User: What surface does this minibinder cover on its target, an NlpC/P60 domain-containing protein?

Target sequence: MPWHIVNPNTENWGYCKPEGFKLPYVGREFSHGVVDCYSLCRDWYRRELGLELRNYPRRDKWWEHGENLYLENFEKEGFRQIPIAELQRGDALLMQLVSPVPNHAAIYLGDQQVLHHVQGRLSSRDVYGGYYLKNTACALRHESR

Starting binder: SIERYILLQKVTHKGVIYLAEAYLDFDPETLTARVRKVEPEAPPGAPPVTVESATAEVDPEGTTMIVRFRYRFGDDLVTIEYKLQR

Co-folded model of the target and the binder:
């Protein structure tokens, strides 16, 4: 039986997992700053490409507080912008979902599919088109590729 | 054999969000636990955080664990307690 926290506090959030346990890519419950769009991307790059991205401490809805974390930091993490027409599996997509700056990140899986974690939903694979394509701010590729 | 866990933490202090990972060992044969290490992380430009102490105590039945951290944020000493059940 795993251990789990029974006195949750939004000021002092916690989560206990077995050492070495890896969350599946799909079906994650959203928790700002810990299990969110960026944490999914971090896991994907670490597991699939061996790339360790920095874990940025981030407040809930940081884009509403004048912060622009994705655009300010993607180059420092080794990413460069690429044309959407050149998308390949493993590229990242930054999107503006009801936001003045990019506030959402997804992994392009190829075949018009993305892996991402939208706030208020379980993480999922979705078709890349329509709403997500329309709201894409830029596509990014890591320099190691 | 020893069960190993990571306790992920998001701790807010004076409006600043800090992250921490604590590594817990639990021995189901002796019903004891300990915090093996704690790795806190401050956001860039924020006051640093250090760990004054970290303890884990298991009840006699082995179903409840109290994990207590004392974090120092500059001059502020803050106690954070987690109650865990299995």
């Amino acid at each position: 039986m795993p251990w789990h926290i029974v006195n949750p506090n939004t000021e002092n959030w916690g989560y206990c997992k077995p050492e070495g346990f890896k969350l599946p890519y799909v079906g994650r419950e959203f928790s700002h700053g810990v299990v969110d769009c960026y944490s999914l991307c971090r896991d994907w790059y670490r597991r699939e490409l061996g790339l360790e991205l920095r874990n940025y401490p981030r407040r809930d809805k940081w884009w509403e507080h004048g912060e622009n974390l994705y655009l300010e930091n993607f180059e420092k993490e080794g990413f460069r912008q690429i044309p959407i027409a050149e998308l390949q599996r493993g590229d990242a997509l930054l999107m503006q979902l009801v936001s003045p700056v990019p506030n959402h990140a997804a992994i392009y899986l190829g075949d018009q599919q993305v892996l991402h974690h939208v706030q208020g939903r379980l993480s999922s694979r979705d078709v890349y088109g329509g709403y997500y394509l329309k709201n894409t701010a830029c596509a990014l590729r890591h320099e190691s590729r | 054999s020893i069960e190993r866990y990571i306790l992920l933490q998001k701790v807010t202090h004076k409006g600043v969000i800090y992250l921490a990972e604590a590594y817990l060992d639990f021995d189901p044969e002796t019903l004891t636990a300990r915090v093996r290490k704690v790795e806190p992380e401050a956001p860039p430009g924020a006051p640093p955080v250090t760990v004054e102490s970290a303890t884990a105590e298991v009840d006699p039945e082995g179903t409840t664990m109290i994990v207590r951290f004392r974090y120092r944020f500059g001059d502020d000493l803050v106690t954070i307690e987690y109650k865990l059940q299995r």

Reply: It covers the target's N-terminal stretch, Met1 to Glu19, and loops around Val34 and Arg59. The binder's first strand pairs with the target strand running from Trp13 to Pro18, while its sixth follows the target's His4 to Asn7. All structures and binding outcomes here are computed predictions, with no measurements behind them.

User: Each trial mutates the binder and is compared with the incumbent, the best design so far. In E3K+K83A+L84M, Glu3 grazes the target's Trp3, Lys83 lies along its Val6 and Asn7, and Leu84 contacts its Trp3, His4, Ile5 and Cys16. Does this variant outperform the starting design?

Reply: No, they are predicted to perform alike. Lys3 finds no lasting partner, but Ala83 keeps the backbone hydrogen bonds and Met84 retains most of the leucine's contacts, which may be enough.

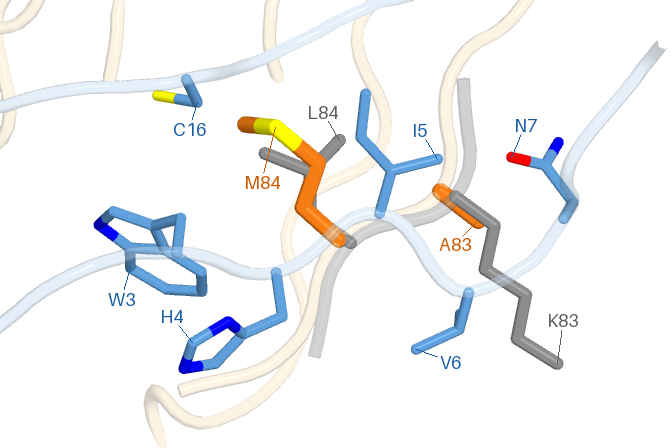
L84M and K83A beside the target's Trp3 to Asn7 and Cys16, with old side chains gray, new ones orange and target residues blue. In every panel, a dashed line is a polar contact in that particular model; the description keeps to bonds found in a majority of the models.

User: Thr64 just brushes the target's Trp3. I only want variants that improve binding, so does T64I qualify?

Reply: It doesn't; predicted binding is flat. Isoleucine also only skims the ring, so its extra hydrophobic surface probably goes unused.

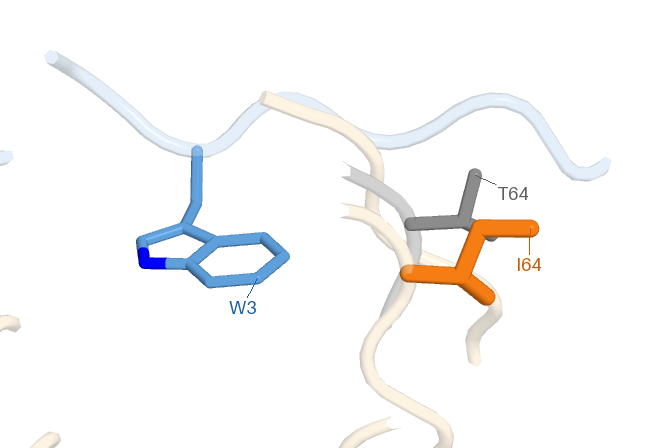
T64I near the target's Trp3.

User: Gly62 and Thr64 graze the target's Trp3, while Arg86 contacts Trp3 and Met1, hydrogen bonding to the latter's backbone. Comment on whether G62R+T64F+R86I favours binding.

Reply: It neither favours nor disfavours it in the prediction. None of the new residues holds a steady contact, and the binder's Phe26 and Met65 also leave Trp3, suggesting that this edge of the interface is forgiving.

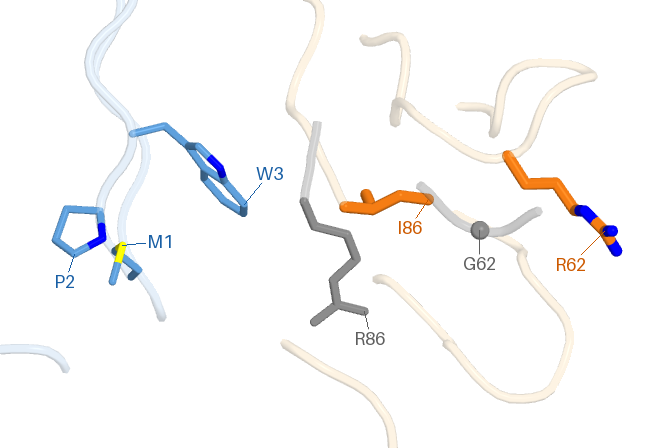
R86I and G62R near the target's Met1, Pro2 and Trp3.

User: Glu81 makes slight contact with the target's Asn7. Which direction does binding move with E81Q?

Reply: Nowhere; predicted binding stays flat. Gln81 has no consistent target partner, so the lost charge seems unimportant.

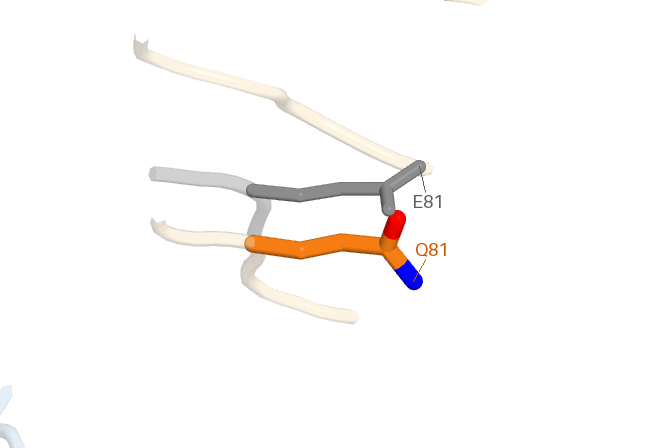
E81Q, with no target residue close enough to draw.

User: Ile80 rests against the target's Asn12. Does I80A make the binder less sticky?

Reply: No, it is predicted to be equally sticky. Alanine hardly reaches Asn12, but a hydrocarbon against that polar side chain probably contributes little anyway.

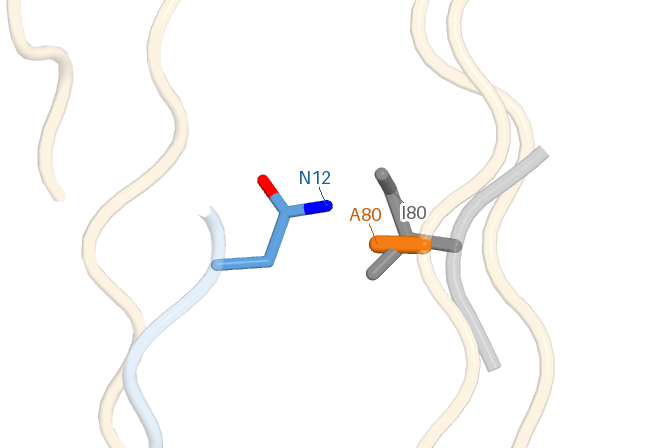
I80A beside the target's Asn12.

User: Gln9 skims the target's Trp13 and Gly14, Val11 its Glu11 and Asn12, and Thr63 its Trp3. Does Q9R+V11W+T63V outperform the incumbent?

Reply: No, their predicted binding is alike. The replacements make the same glancing contacts. Side chains alternate faces along a strand, and positions 9 and 11 may be poorly placed to use extra bulk.

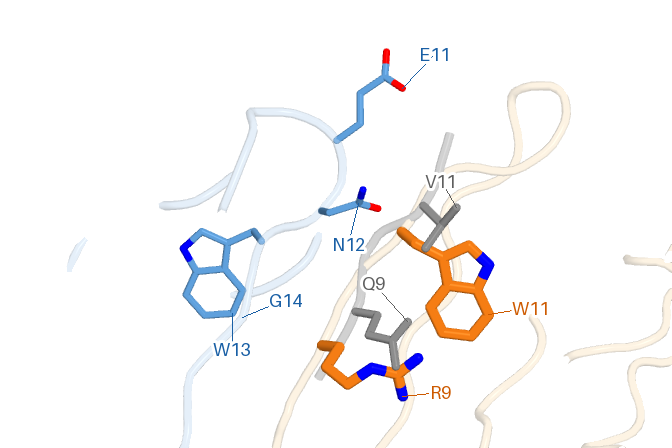
Q9R and V11W near the target's Glu11 to Gly14.

User: Thr12 lies against the target's Glu11 and hydrogen bonds to its backbone. Does T12V qualify as an improvement?

Reply: It qualifies; predicted binding rises sharply, and this becomes the incumbent. Val12 still contacts Glu11 but makes a backbone hydrogen bond to the target's Asn12. The binder's Lys10 gains a bond to the backbone of the target's Arg58, and Leu8 meets the target's Val34. Swapping hydroxyl for methyl may let the strand end settle better, although similar shifts toward Asn12 bring no gain in earlier trials.

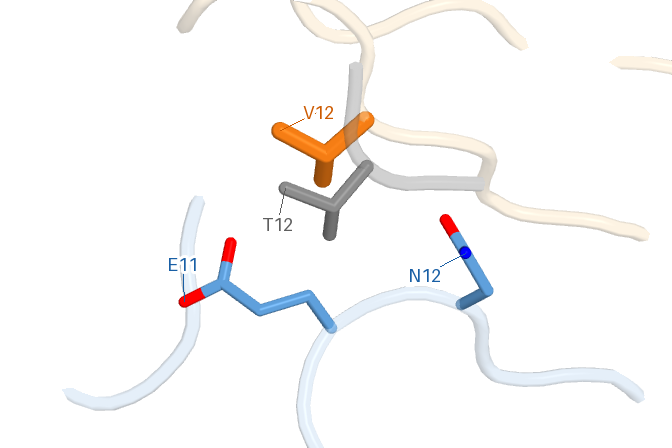
T12V beside the target's Glu11 and Asn12.

User: Leu8 pairs its backbone with the target's Tyr15 and touches its Val34. Does L8P favour or disfavour binding?

Reply: It strongly disfavours predicted binding, and no reliable bound arrangement emerges. Proline lacks an amide hydrogen and restricts the backbone, so it likely breaks the strand pairing.

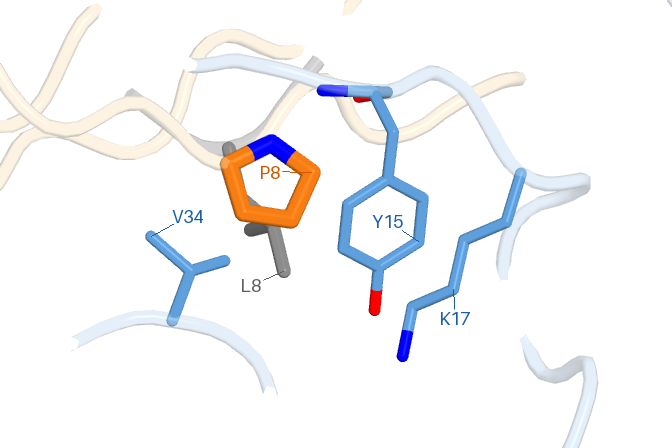
L8P with the target's Tyr15, Lys17 and Val34.

User: Ile6 pairs with the target's Lys17 and touches its Glu19, Ile17 contacts its Pro57 to Arg59, and Tyr82 sits against its Ile5. Which way does binding move with I6T+I17T+Y82F?

Reply: Upward, by a large predicted margin, so these mutations join T12V in the incumbent. Thr6 keeps the backbone pairing, Thr17 touches only Pro57, and Phe82 spans the target's Ile5, Trp13 and Gly14. Threonines may suit the charged surroundings, and phenylalanine the nonpolar patch, but no mutation can be credited individually.

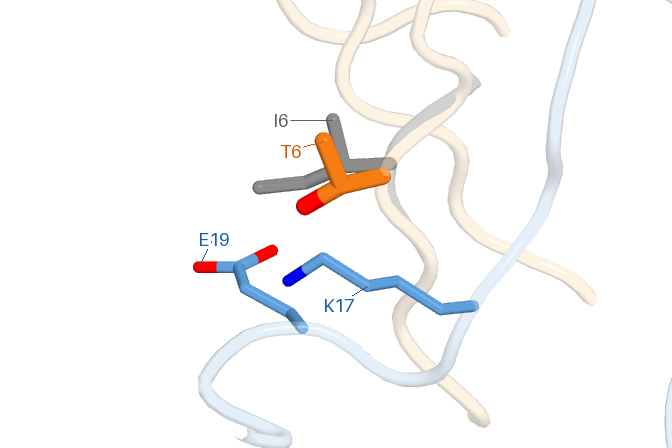
I6T beside the target's Lys17 and Glu19.

User: Thr63 sits at the fringe of the target's Trp3. Is the binder less sticky with T63I?

Reply: No, its predicted stickiness is unchanged. Like valine earlier, isoleucine only brushes the ring, probably from too far away to matter.

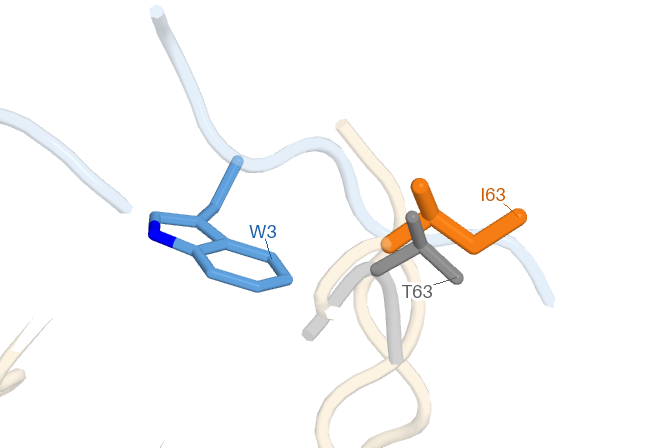
T63I near the target's Trp3.

User: Leu7 contacts the target's Gly14 and Cys16, Phe26 its Trp3, and Leu84 its Trp3 to Ile5 and Cys16. Does L7V+F26Y+L84Y outperform the incumbent?

Reply: No, it is predicted to underperform. Val7 and Tyr26 keep their partners, and Tyr84 adds a hydrogen bond to Gly14's backbone, but the binder's Phe82 loses the target's Ile5. Crowding by Tyr84 or a looser fit of Val7 could be responsible; this trial cannot separate them.

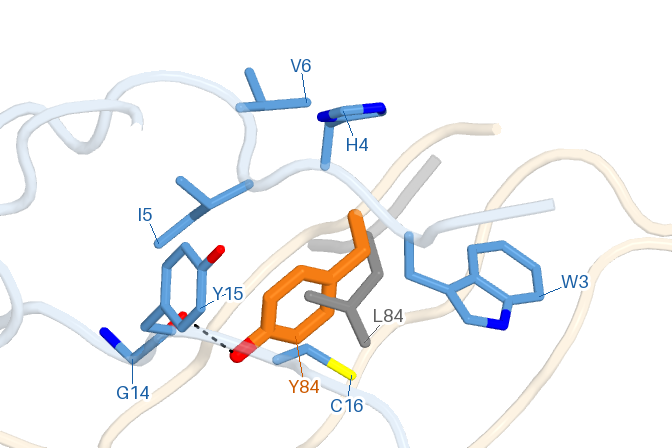
L84Y among the target's Trp3 to Val6 and Gly14 to Cys16.

User: Tyr5 contacts the target's Trp3 and Cys16 to Pro18, and hydrogen bonds to its Met1 backbone. Does Y5P qualify as an improvement?

Reply: It doesn't; predicted binding falls steeply, leaving no dependable model of the complex. Proline probably both distorts the strand and removes a ring that bridges separate target segments.

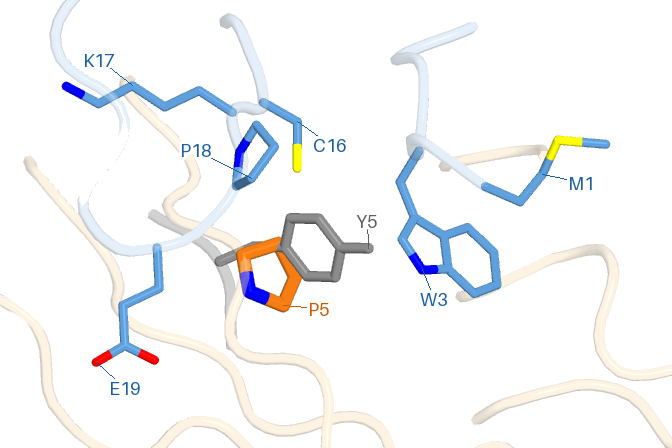
Y5P with the target's Met1, Trp3 and Cys16 to Glu19.

User: Leu7 lies over the target's Gly14 and Cys16. Comment on whether L7A favours binding.

Reply: It strongly disfavours it in the prediction. Ala7 reaches only Cys16, and the binder's Phe82 loses the target's Trp13. Glycine has no side chain, so the binder probably needs leucine's bulk to fill the space above it.

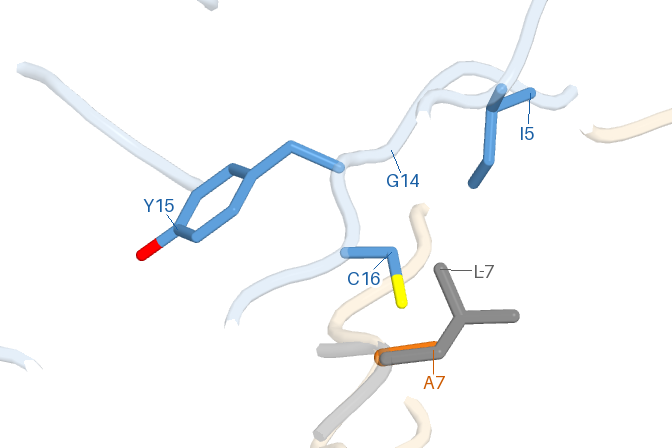
L7A with the target's Ile5 and Gly14 to Cys16.

User: Arg4 lies against the target's Glu19, and their backbones pair. Which direction does binding move with R4K?

Reply: Predicted binding stays level. Lysine preserves both interactions and the positive charge, so arginine's particular headgroup seems unnecessary.

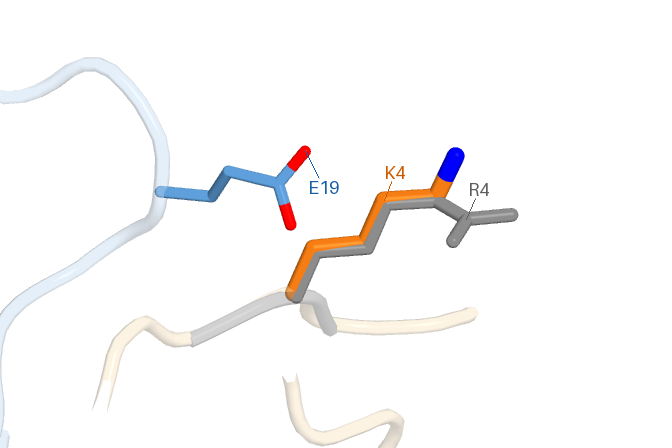
R4K beside the target's Glu19.

User: Leu19 contacts the target's Asn55 and Pro57, Thr64 grazes its Trp3, and Lys83 lies along its Val6 and Asn7. Does L19V+T64F+K83Y make the binder less sticky?

Reply: Yes, far less sticky in the prediction. Val19 loses Asn55, Phe64 skims Trp3 and Val6, and Tyr83 keeps its backbone bond to Val6 but no longer nestles against it. Since T64F and K83A each appear in neutral variants, the shorter Val19 or bulky Tyr83 is the likelier cause, though neither is isolated.

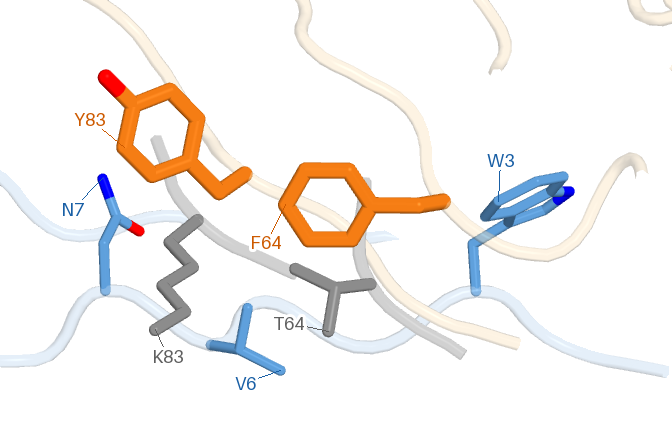
K83Y and T64F near the target's Trp3, Val6 and Asn7.

User: Lys10 pairs with the target's Trp13, hydrogen bonds to its Arg58 backbone and forms a salt bridge with its Asp60. Does K10Y outperform the incumbent?

Reply: No, it is predicted to underperform badly. Tyr10 keeps the strand pairing and leans on the target's Trp13 and His32, but the links to Arg58 and Asp60 vanish. Aromatic contact apparently cannot replace a positive charge reaching that loop.

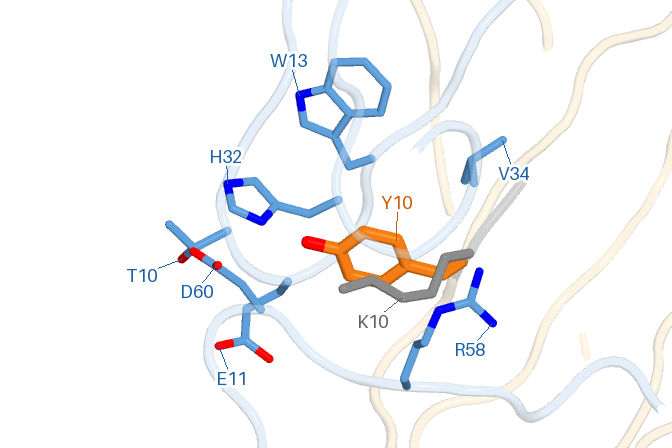
K10Y with the target's Trp13, His32, Arg58 and Asp60.

User: Glu3 brushes the target's Trp3, Leu7 covers its Gly14 and Cys16, and Lys83 adjoins its Val6 and Asn7. Does E3M+L7A+K83R qualify as an improvement?

Reply: It doesn't; predicted binding drops sharply. Met3 has no stable contact, Arg83 keeps the backbone pairing, and Ala7 again loses Gly14. L7A alone causes a large loss, so it could account for this one.

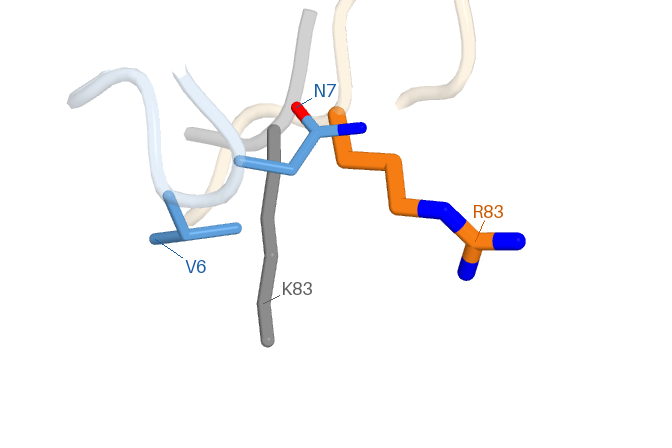
K83R beside the target's Val6 and Asn7.

User: Leu8 pairs with the target's Tyr15 and meets its Val34. Does L8I favour or disfavour binding?

Reply: It strongly disfavours predicted binding. Ile8 keeps both contacts, so they alone don't explain the loss. Branching nearer the backbone may shift the strand: the binder's Leu7 loses the target's Cys16, and Lys10 loses its bond to the target's Arg58.

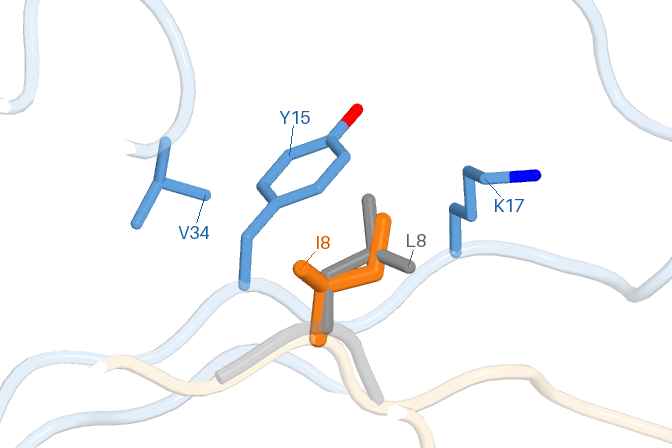
L8I with the target's Tyr15, Lys17 and Val34.

User: Which design is best overall?

Reply: The one carrying I6T+T12V+I17T+Y82F, which has a confidently modelled interface and is predicted to bind far better than the start.

Final binder: SIERYTLLQKVVHKGVTYLAEAYLDFDPETLTARVRKVEPEAPPGAPPVTVESATAEVDPEGTTMIVRFRYRFGDDLVTIEFKLQR

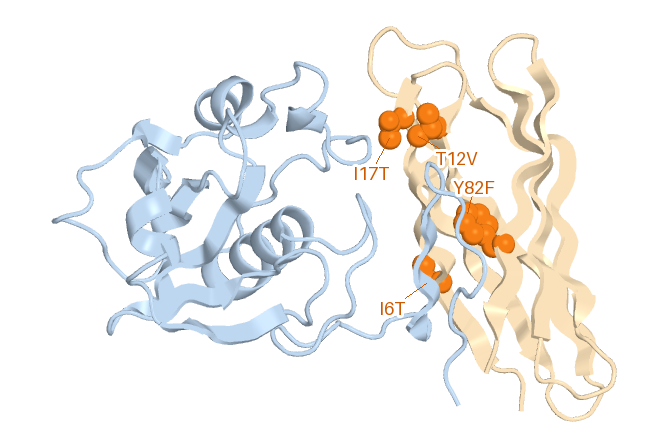
The whole final complex, with the target pale blue, the binder pale orange and side chains that differ from the start as orange spheres.

User: What does this target want from a binder?

Reply: The predictions favour an unbroken first strand paired along the target's Trp13 to Glu19, with the sixth strand bonded to its His4 and Val6. On the binder, they favour Tyr5 bridging the target's Trp3 and Pro18, a full-sized Leu7 over its Gly14 and Cys16, leucine specifically at 8, and a positive Lys10 reaching its Asp60. Valine beats threonine at 12, while Thr6, Thr17 and Phe82 are supported as a set. Leucine at 19, and leucine or methionine at 84, are the safer choices, on evidence from combined mutations only.

Binder positions 3, 62 to 64, 80, 81 and 86 look tolerant but offer no predicted gain. The changes to avoid are proline in the pairing strand, a small residue at 7, isoleucine at 8, and trading the charge at 10 for an aromatic ring.